# A Nanobody Against the Strand and Helix Face of RimP

A phenylalanine on a β-strand of RimP, a ribosome maturation factor from Streptococcus pneumoniae serotype 4, lay at the centre of this site, surrounded by side chains of a nanobody.

Target sequence: MDAIATIVELVREVVEPVIEAPFELVDIEYGKIGSDMILSIFVDKPEGITLNDTADLTEIISPVLDTIKPDPFPEQYFLEITSPGLERPLKTKDAVAGAVGKYIHVGLYQAIDKQKVFEGTLLAFEEDELTMEYMDKTRKKTVQIPYSLVSKARLAVKL

Starting nanobody: EVQLVESGGGLVQPGGSLRLSCAASGRTFGLFLQAWYRQAPGKGRELVAGIIGFGSTEYADSVKGRFTISRDNAKNTLYLQMNSLRPEDTAVYYCAASHLLEKGPGEVSESLYSYWGQGTLVTVSS

Predicted starting complex, target first:
């Protein structure tokens, strides 16, 4: 496990318990933006996240990060609590699992049913297989997609 | 969503004082990084003073003991009290802010500030 993945998992362990309803922890990223290390904690709630929400959560989460022993951060970083984008990429199996029930866009390495793109509701993600409901013209259809075929996945806006 | 507007610049003689103000509007809760930057003619923009985290302050060496940064949370206003002004303090002064919170020791890069004012000119000359 690389150092970034280790830090993200340690952060998740201490942060997830303090994020309580109506908030949901959506994702955690740790990486460089420009010359600076940014720890981004993505949260959401049904009515949408406000700047006041992110400020309140920052004051709750910041001291919790200091409880991780030994200190896993190799250098200075900056904490950001923010909302997911409307079309946020789903880059890991955990991110895909967290998108169950949501409208998503999936691109494939190889076609299934002569399609390389599916857009619809993620109904399930079990045993590394996505089950999606999508509209083919006026008909609802279901497709099962092995995760190994997924070239990219993201949240999408249902029109 | 956050707008910053500076005021209080002007012409002042060496040894004089000015107080700069930066009014923030919009959703200003949670601006954990706030700073004054300045840019003299023909030079790069440099940090003057900053408030980091939950209220710690930092100053450029060239202004320590002469300038004081402060914040009035009720008015959503950042101040820079500038005393004992020198000709080398002549610059456009910018207010900057961010929702990012500093963790661990180090300096805050200019690129981390998301919101910037248009600047106010301070001229120190006889």
């Amino acid at each position: 496990m690389d150092a970034i993945a280790t830090i993200v998992e340690l952060v998740r362990e201490v942060v997830e318990p303090v994020i309580e309803a109506p908030f949901e922890l959506v994702d955690i990223e740790y990486g460089k933006i420009g010359s600076d290390m940014i720890l981004s904690i993505f949260v959401d709630k049904p009515e949408g996240i406000t700047l006041n929400d992110t400020a309140d959560l920052t004051e709750i989460i910041s001291p919790v990060l200091d409880t991780i022993k030994p200190d896993p951060f190799p250098e200075q970083y900056f904490l950001e609590i923010t909302s997911p984008g409307l079309e946020r990429p789903l880059k890991t199996k955990d991110a895909v699992a967290g998108a169950v029930g949501k409208y998503i866009h999936v691109g494939l390495y190889q076609a299934i049913d002569k399609q390389k793109v599916f857009e619809g509701t993620l109904l399930a993600f079990e045993e590394d297989e996505l089950t999606m409901e999508y509209m083919d013209k006026t008909r609802k259809k279901t497709v099962q997609i092995p995760y190994s075929l997924v070239s990219k996945a993201r949240l999408a806006v249902k029109l | 969503e956050v707008q910053l507007v500076e005021s209080g610049g002007g012409l002042v003689q060496p040894g004089g004082s000015l107080r700069l103000s930066c009014a923030a509007s919009g959703r200003t809760f949670g601006l954990f990084l706030q700073a004054w930057y300045r840019q003299a003619p023909g030079k790069g923009r440099e940090l003057v003073a900053g408030i980091i985290g939950f209220g710690s302050t930092e100053y450029a060496d060239s202004v320590k003991g002469r300038f004081t940064i402060s914040r009035d949370n009720a008015k959503n206003t950042l101040y820079l009290q500038m005393n004992s002004l020198r000709p080398e303090d002549t610059a456009v002064y910018y207010c900057a802010a961010s929702h990012l919170l500093e963790k661990g020791p180090g300096e805050v890069s200019e690129s981390l500030y998301s919101y910037w004012g248009q600047g106010t000119l301070v001229t120190v000359s006889s």

That residue was the target's Phe78. Beside it, the nanobody's CDR3 loop paired backbone to backbone with target Tyr77 and Leu79, while CDR1 rested on a neighbouring helix. Numbering runs sequentially along each chain and follows no antibody scheme. Every structure and effect on binding described here came from computation rather than experiment. Each design was compared with its parent, the best design up to that point.

## Around Gln76 and the neighbouring helix

The complex between the target and the Glu102Gln variant was predicted to bind more tightly than the starting one. Both CDR3 side chains hydrogen-bonded to target Gln76 and lay against Phe78, so the contacts did not explain the gain. Shedding a negative charge may have suited this acidic target. The design became the parent.

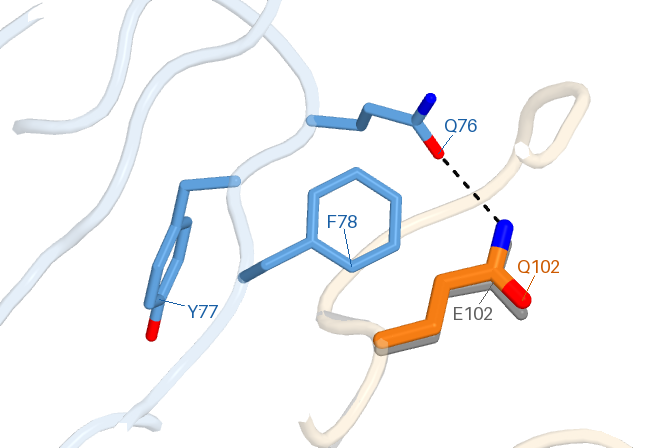
Glu102Gln beside target Gln76, Tyr77 and Phe78, with the old side chain gray, the new one orange and target residues blue. Dashes in these pictures mark polar contacts in a single prediction; the text goes by what most predictions agree on, which may be fewer bonds.

In the Phe32Tyr/Gln102Met/Glu107Gln variant, the binder's modelled hold on the target was about the same. In CDR1, Tyr32 exchanged contact with target Ala55 for a hydrogen bond to Glu59, which binder Phe54 no longer touched. Met102 met target Gln76 without hydrogen bonding, Gln107 kept its backbone bond to that residue, and binder Leu100 left target Ile38. Gains and losses may have cancelled, and the parent stayed.

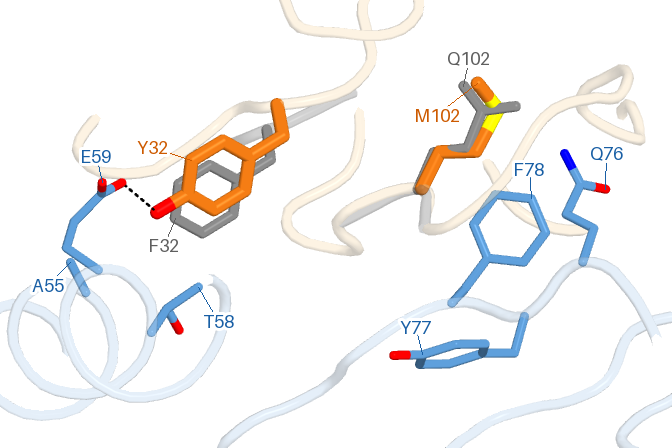
Gln102Met and Phe32Tyr with target Thr58, Glu59, Gln76 and Phe78.

Carrying Gln102Asp/Gly106Thr, the computed complex appeared far less stable than the parent's. Both positions had been next to target Gln76, but the variant could not be placed reliably. Aspartate's short reach and negative charge, or the loss of glycine's flexibility, could have been responsible. Neither swap was kept.

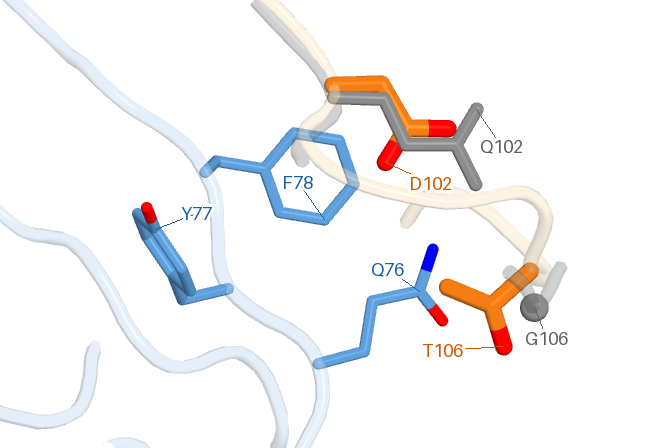
Gln102Asp/Gly106Thr near target Gln76, Tyr77 and Phe78.

In silico, Phe32Tyr/His99Arg/Glu107Pro raised the expected affinity. Tyr32 again kept target Thr58 and bonded to Glu59, while the binder's Phe54 lost its contact. His99 had only grazed target Leu79, whereas Arg99 lay against Leu51. Pro107 preserved the backbone bond to target Gln76 and may have stiffened the loop. No swap could be credited alone, and all three passed into the new parent.

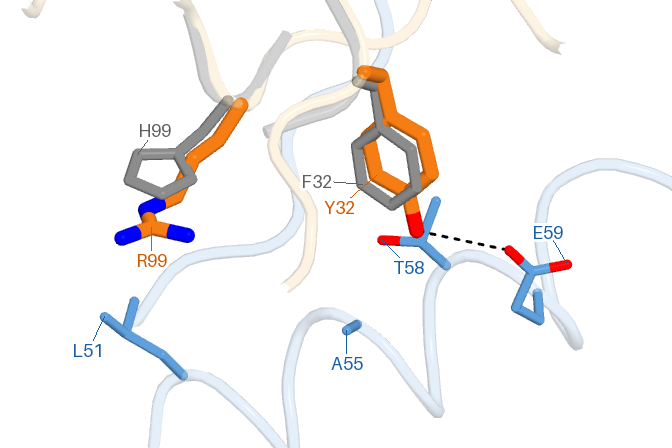
Phe32Tyr and His99Arg with target Leu51, Ala55, Thr58 and Glu59.

## CDR3 between strand and helix

For Lys103Gln/Pro105Tyr, the takeaway was that predicted binding deteriorated sharply. Binder Lys103 had hydrogen-bonded to the side chain and backbone of target Ser62 and formed a salt bridge with Asp66. Glutamine kept the Ser62 side-chain bond and the pairing with Tyr77, but lost the salt bridge and the bond to Ser62's backbone. Position 105 hardly met the target in either form, and CDR1 contacts shifted. The missing charge was the likelier cause, and the design was dropped.

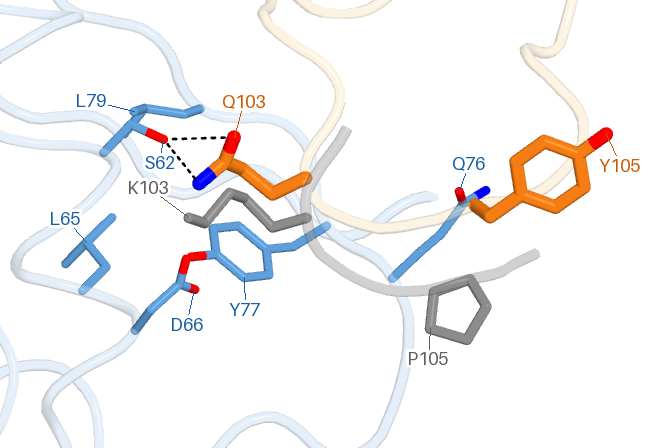
Lys103Gln/Pro105Tyr with target Ser62, Asp66, Gln76 and Tyr77.

The Leu100Phe variant was predicted to bind less tightly than the parent. Both side chains touched target Ile38, Phe78 and Glu80, so no lost contact accounted for the result. A rigid ring may have fitted this strand surface less well than leucine, which was retained.

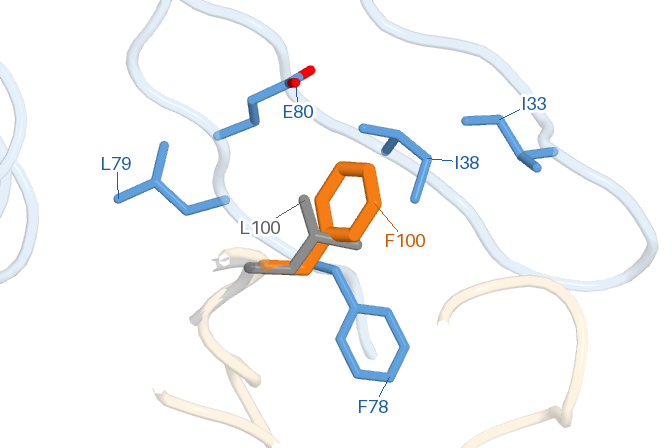
Leu100Phe against target Ile38, Phe78 and Glu80.

In the Lys103Leu variant, the binder's computed hold was far weaker, and no dependable bound arrangement emerged. Leucine could offer neither charge nor side-chain hydrogen bonds to target Asp66 and Ser62, which probably explained the loss. Lysine stayed.

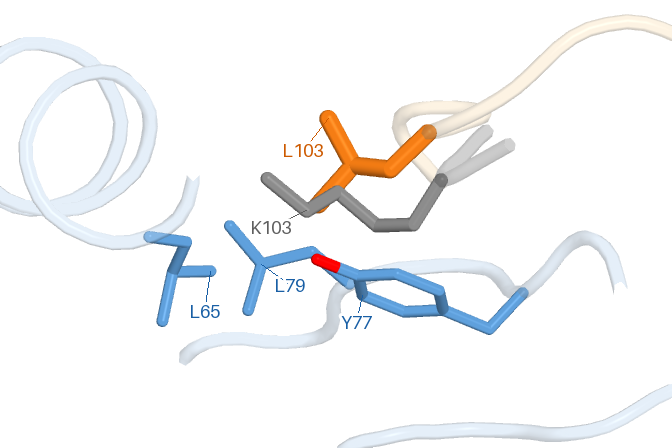
Lys103Leu near target Leu65, Tyr77 and Leu79, with the old binder laid onto the new pose.

Carrying Lys103Arg, the modelled complex appeared about as stable as the parent's. Arginine preserved the bonds to target Ser62 and Asp66, added a hydrogen bond to Tyr77 and reached Leu65 and Leu79. A long cationic side chain seemed sufficient, with no evident benefit from the extra contacts. The parent was kept.

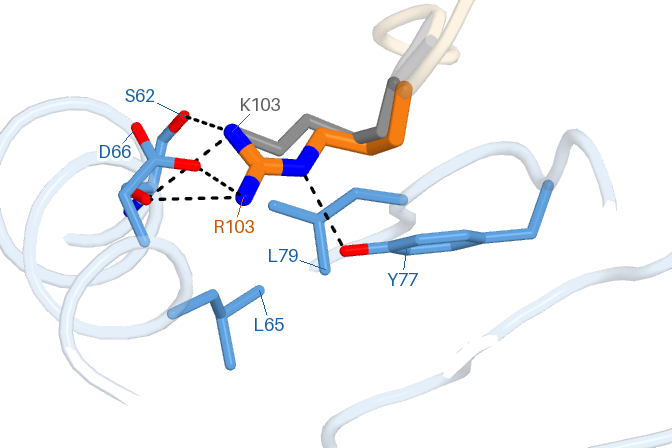
Lys103Arg among target Ser62, Leu65, Asp66, Tyr77 and Leu79.

## Along the helix, from Leu51 to Asp66

In silico, Arg99Phe left the expected affinity essentially unaltered and was not adopted. The ring rested on target Leu51 as arginine had, while binder Phe29 moved from target Asn52 to Leu51 and Ala55. A positive charge at position 99 thus appeared dispensable.

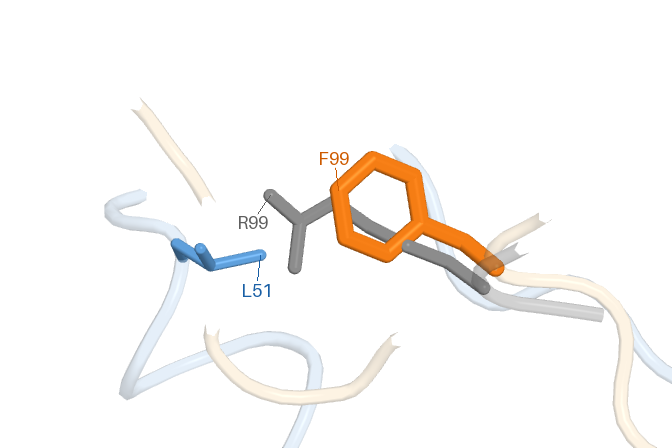
Arg99Phe beside target Leu51.

With Phe29Ala/Glu58Lys/Arg99His, predicted binding held roughly steady. Ala29 touched target Leu51 where phenylalanine had touched Asn52, and His99 maintained arginine's contact with Leu51. The binder's position 58, in CDR2, had no lasting contact with either charge. The parent stood.

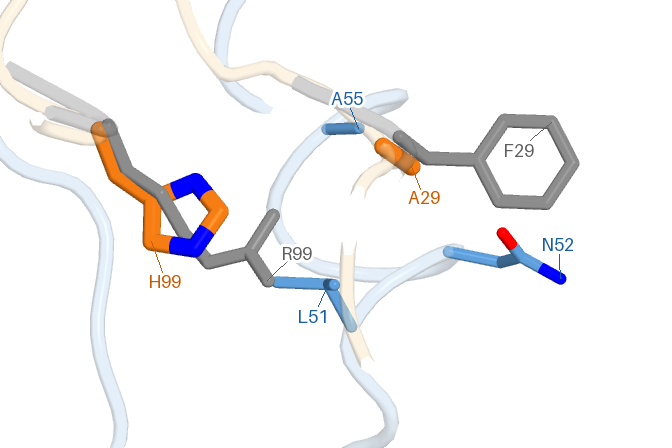
Phe29Ala and Arg99His with target Leu51, Asn52 and Ala55.

The Gln102Met/Lys103Arg variant was computed to bind about as tightly as the parent. Methionine lost the hydrogen bond to target Gln76 but lay against it and Phe78, while arginine maintained the Asp66 salt bridge. This suggested that position 102 could do without its hydrogen bond. Neither swap was carried forward.

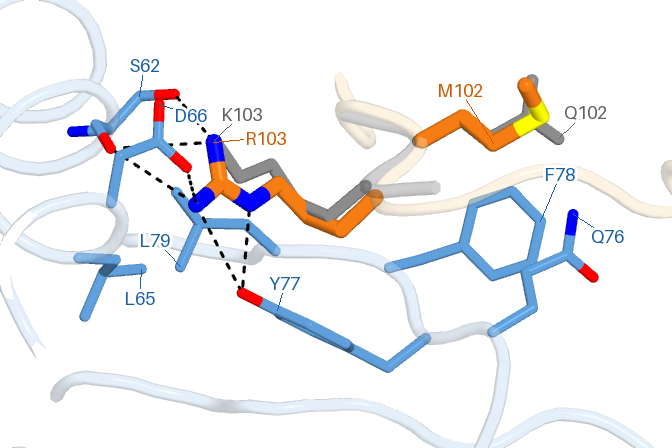
Gln102Met/Lys103Arg with target Ser62, Asp66, Gln76 and Phe78.

In the Phe29Ala/Ile52Gly variant, the binder's predicted hold was stronger. Phe29 had rested on target Asn52, whereas alanine only brushed Leu51, Asn52 and Ala55. The binder's position 52, in CDR2, made no steady contact before or after, so the contacts left the gain unexplained. Less bulk may have let the loops settle, although Phe29Ala had brought no gain in other company. This design became the parent.

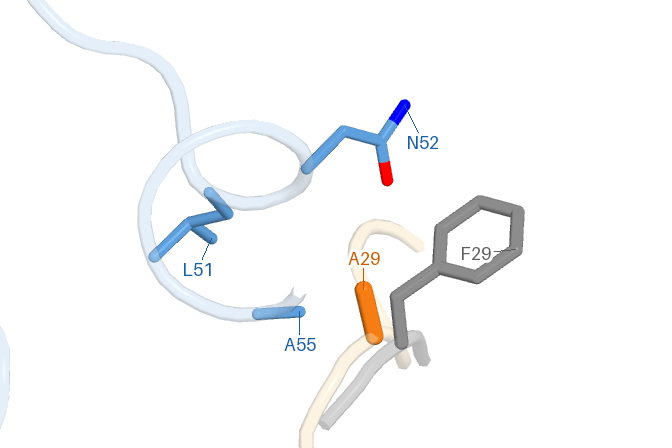
Phe29Ala near target Leu51, Asn52 and Ala55.

Carrying Lys103Met/Leu112Met, the modelled complex appeared less stable than the parent's. Met103 kept the backbone pairing with target Tyr77 and lay against Ser62, Leu65 and Leu79, but lacked lysine's polar bonds. Met112 gained contact with target Ile38 as binder Leu100 lost it. Nonpolar packing apparently could not replace the bonds to target Ser62 and Asp66, though the swaps were not separated. Both were discarded.

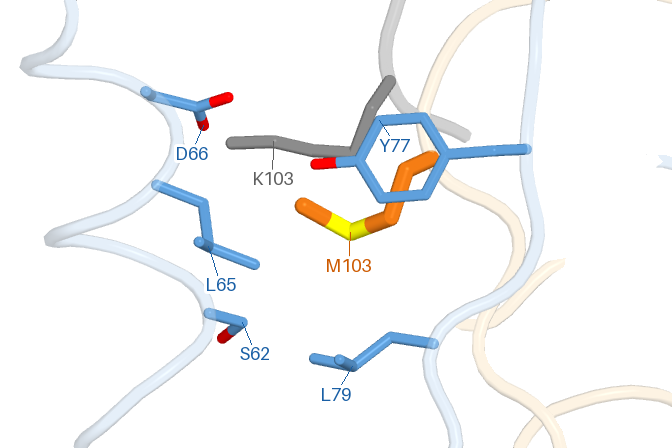
Lys103Met among target Ser62, Leu65, Asp66, Tyr77 and Leu79.

In silico, Gly30Tyr lowered the expected affinity. This CDR1 glycine had scarcely reached target Ala55, and tyrosine covered both Ala55 and Leu51. However, binder Arg27 moved from target Leu51 to Asn52, Arg99 also left Leu51, and binder Gly106 lost its backbone bond to target Gln76. The ring seemed to displace useful contacts, and glycine was retained.

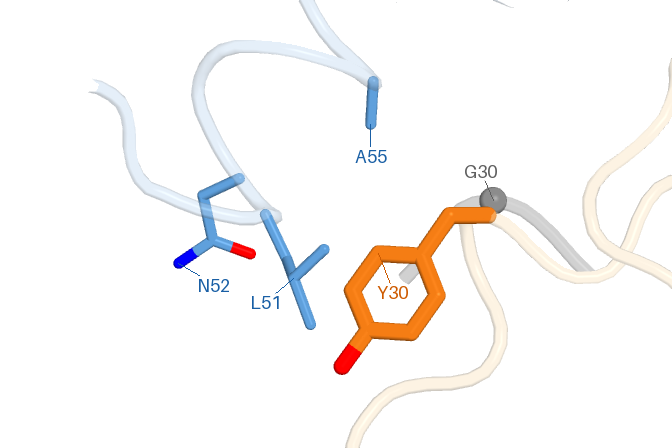
Gly30Tyr near target Leu51, Asn52 and Ala55, with the old binder laid onto the new pose.

## The strand at Leu79 and Glu80

For Leu100Arg/Leu101Met, predicted binding deteriorated slightly. Arg100 gained a salt bridge with target Glu80 but gave up Phe78. Met101 kept its backbone bond to target Leu79 while its side chain shifted from that residue to Thr58 and Ser62. The new charge pair may not quite have repaid the lost packing on the strand, and the parent remained.

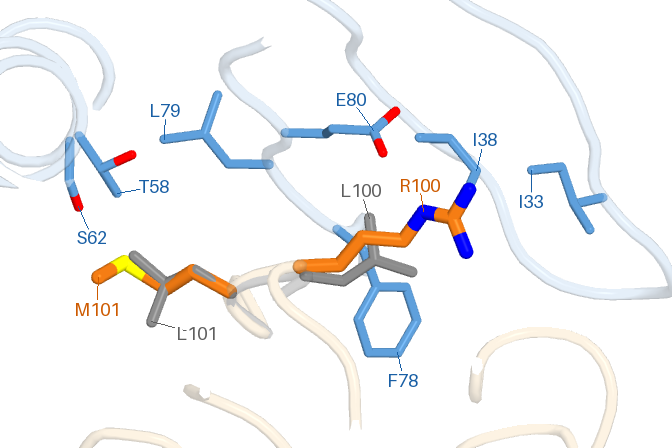
Leu100Arg/Leu101Met with target Thr58, Ser62, Phe78, Leu79 and Glu80.

## The interface as a whole

The best design carried Phe29Ala/Phe32Tyr/Ile52Gly/His99Arg/Glu102Gln/Glu107Pro and was predicted to bind far better than the starting nanobody.

Final sequence: EVQLVESGGGLVQPGGSLRLSCAASGRTAGLYLQAWYRQAPGKGRELVAGIGGFGSTEYADSVKGRFTISRDNAKNTLYLQMNSLRPEDTAVYYCAASRLLQKGPGPVSESLYSYWGQGTLVTVSS

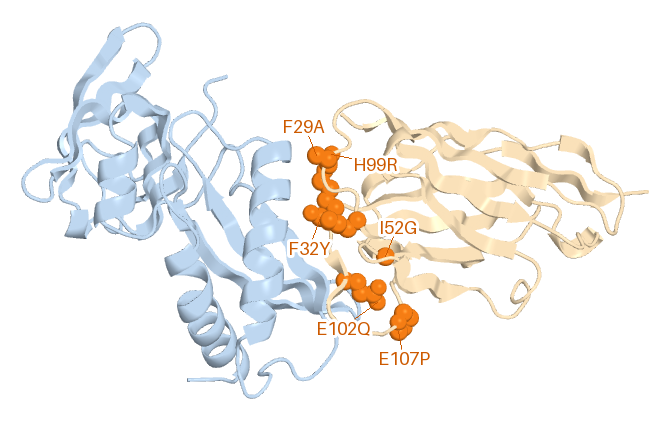
The final complex, with the target pale blue, the binder pale orange and side chains that differ from the start as orange spheres.

The predictions favoured a CDR3 that paired with the target's strand through the backbone of positions 101 and 103, while binder Leu33, Leu100, Gln102, Val108 and Leu112 gathered around target Phe78. The clearest preference was for lysine or arginine at 103, reaching target Ser62 and Asp66. Leucine suited position 100, and an uncharged glutamine or methionine suited 102. Position 99 tolerated varied side chains. Tyr32, Arg99 and Pro107 were supported only as a group, as were Ala29 and Gly52.

The predictions disfavoured an uncharged side chain at binder position 103, an acidic one at 102, and an aromatic ring at 30 or 100.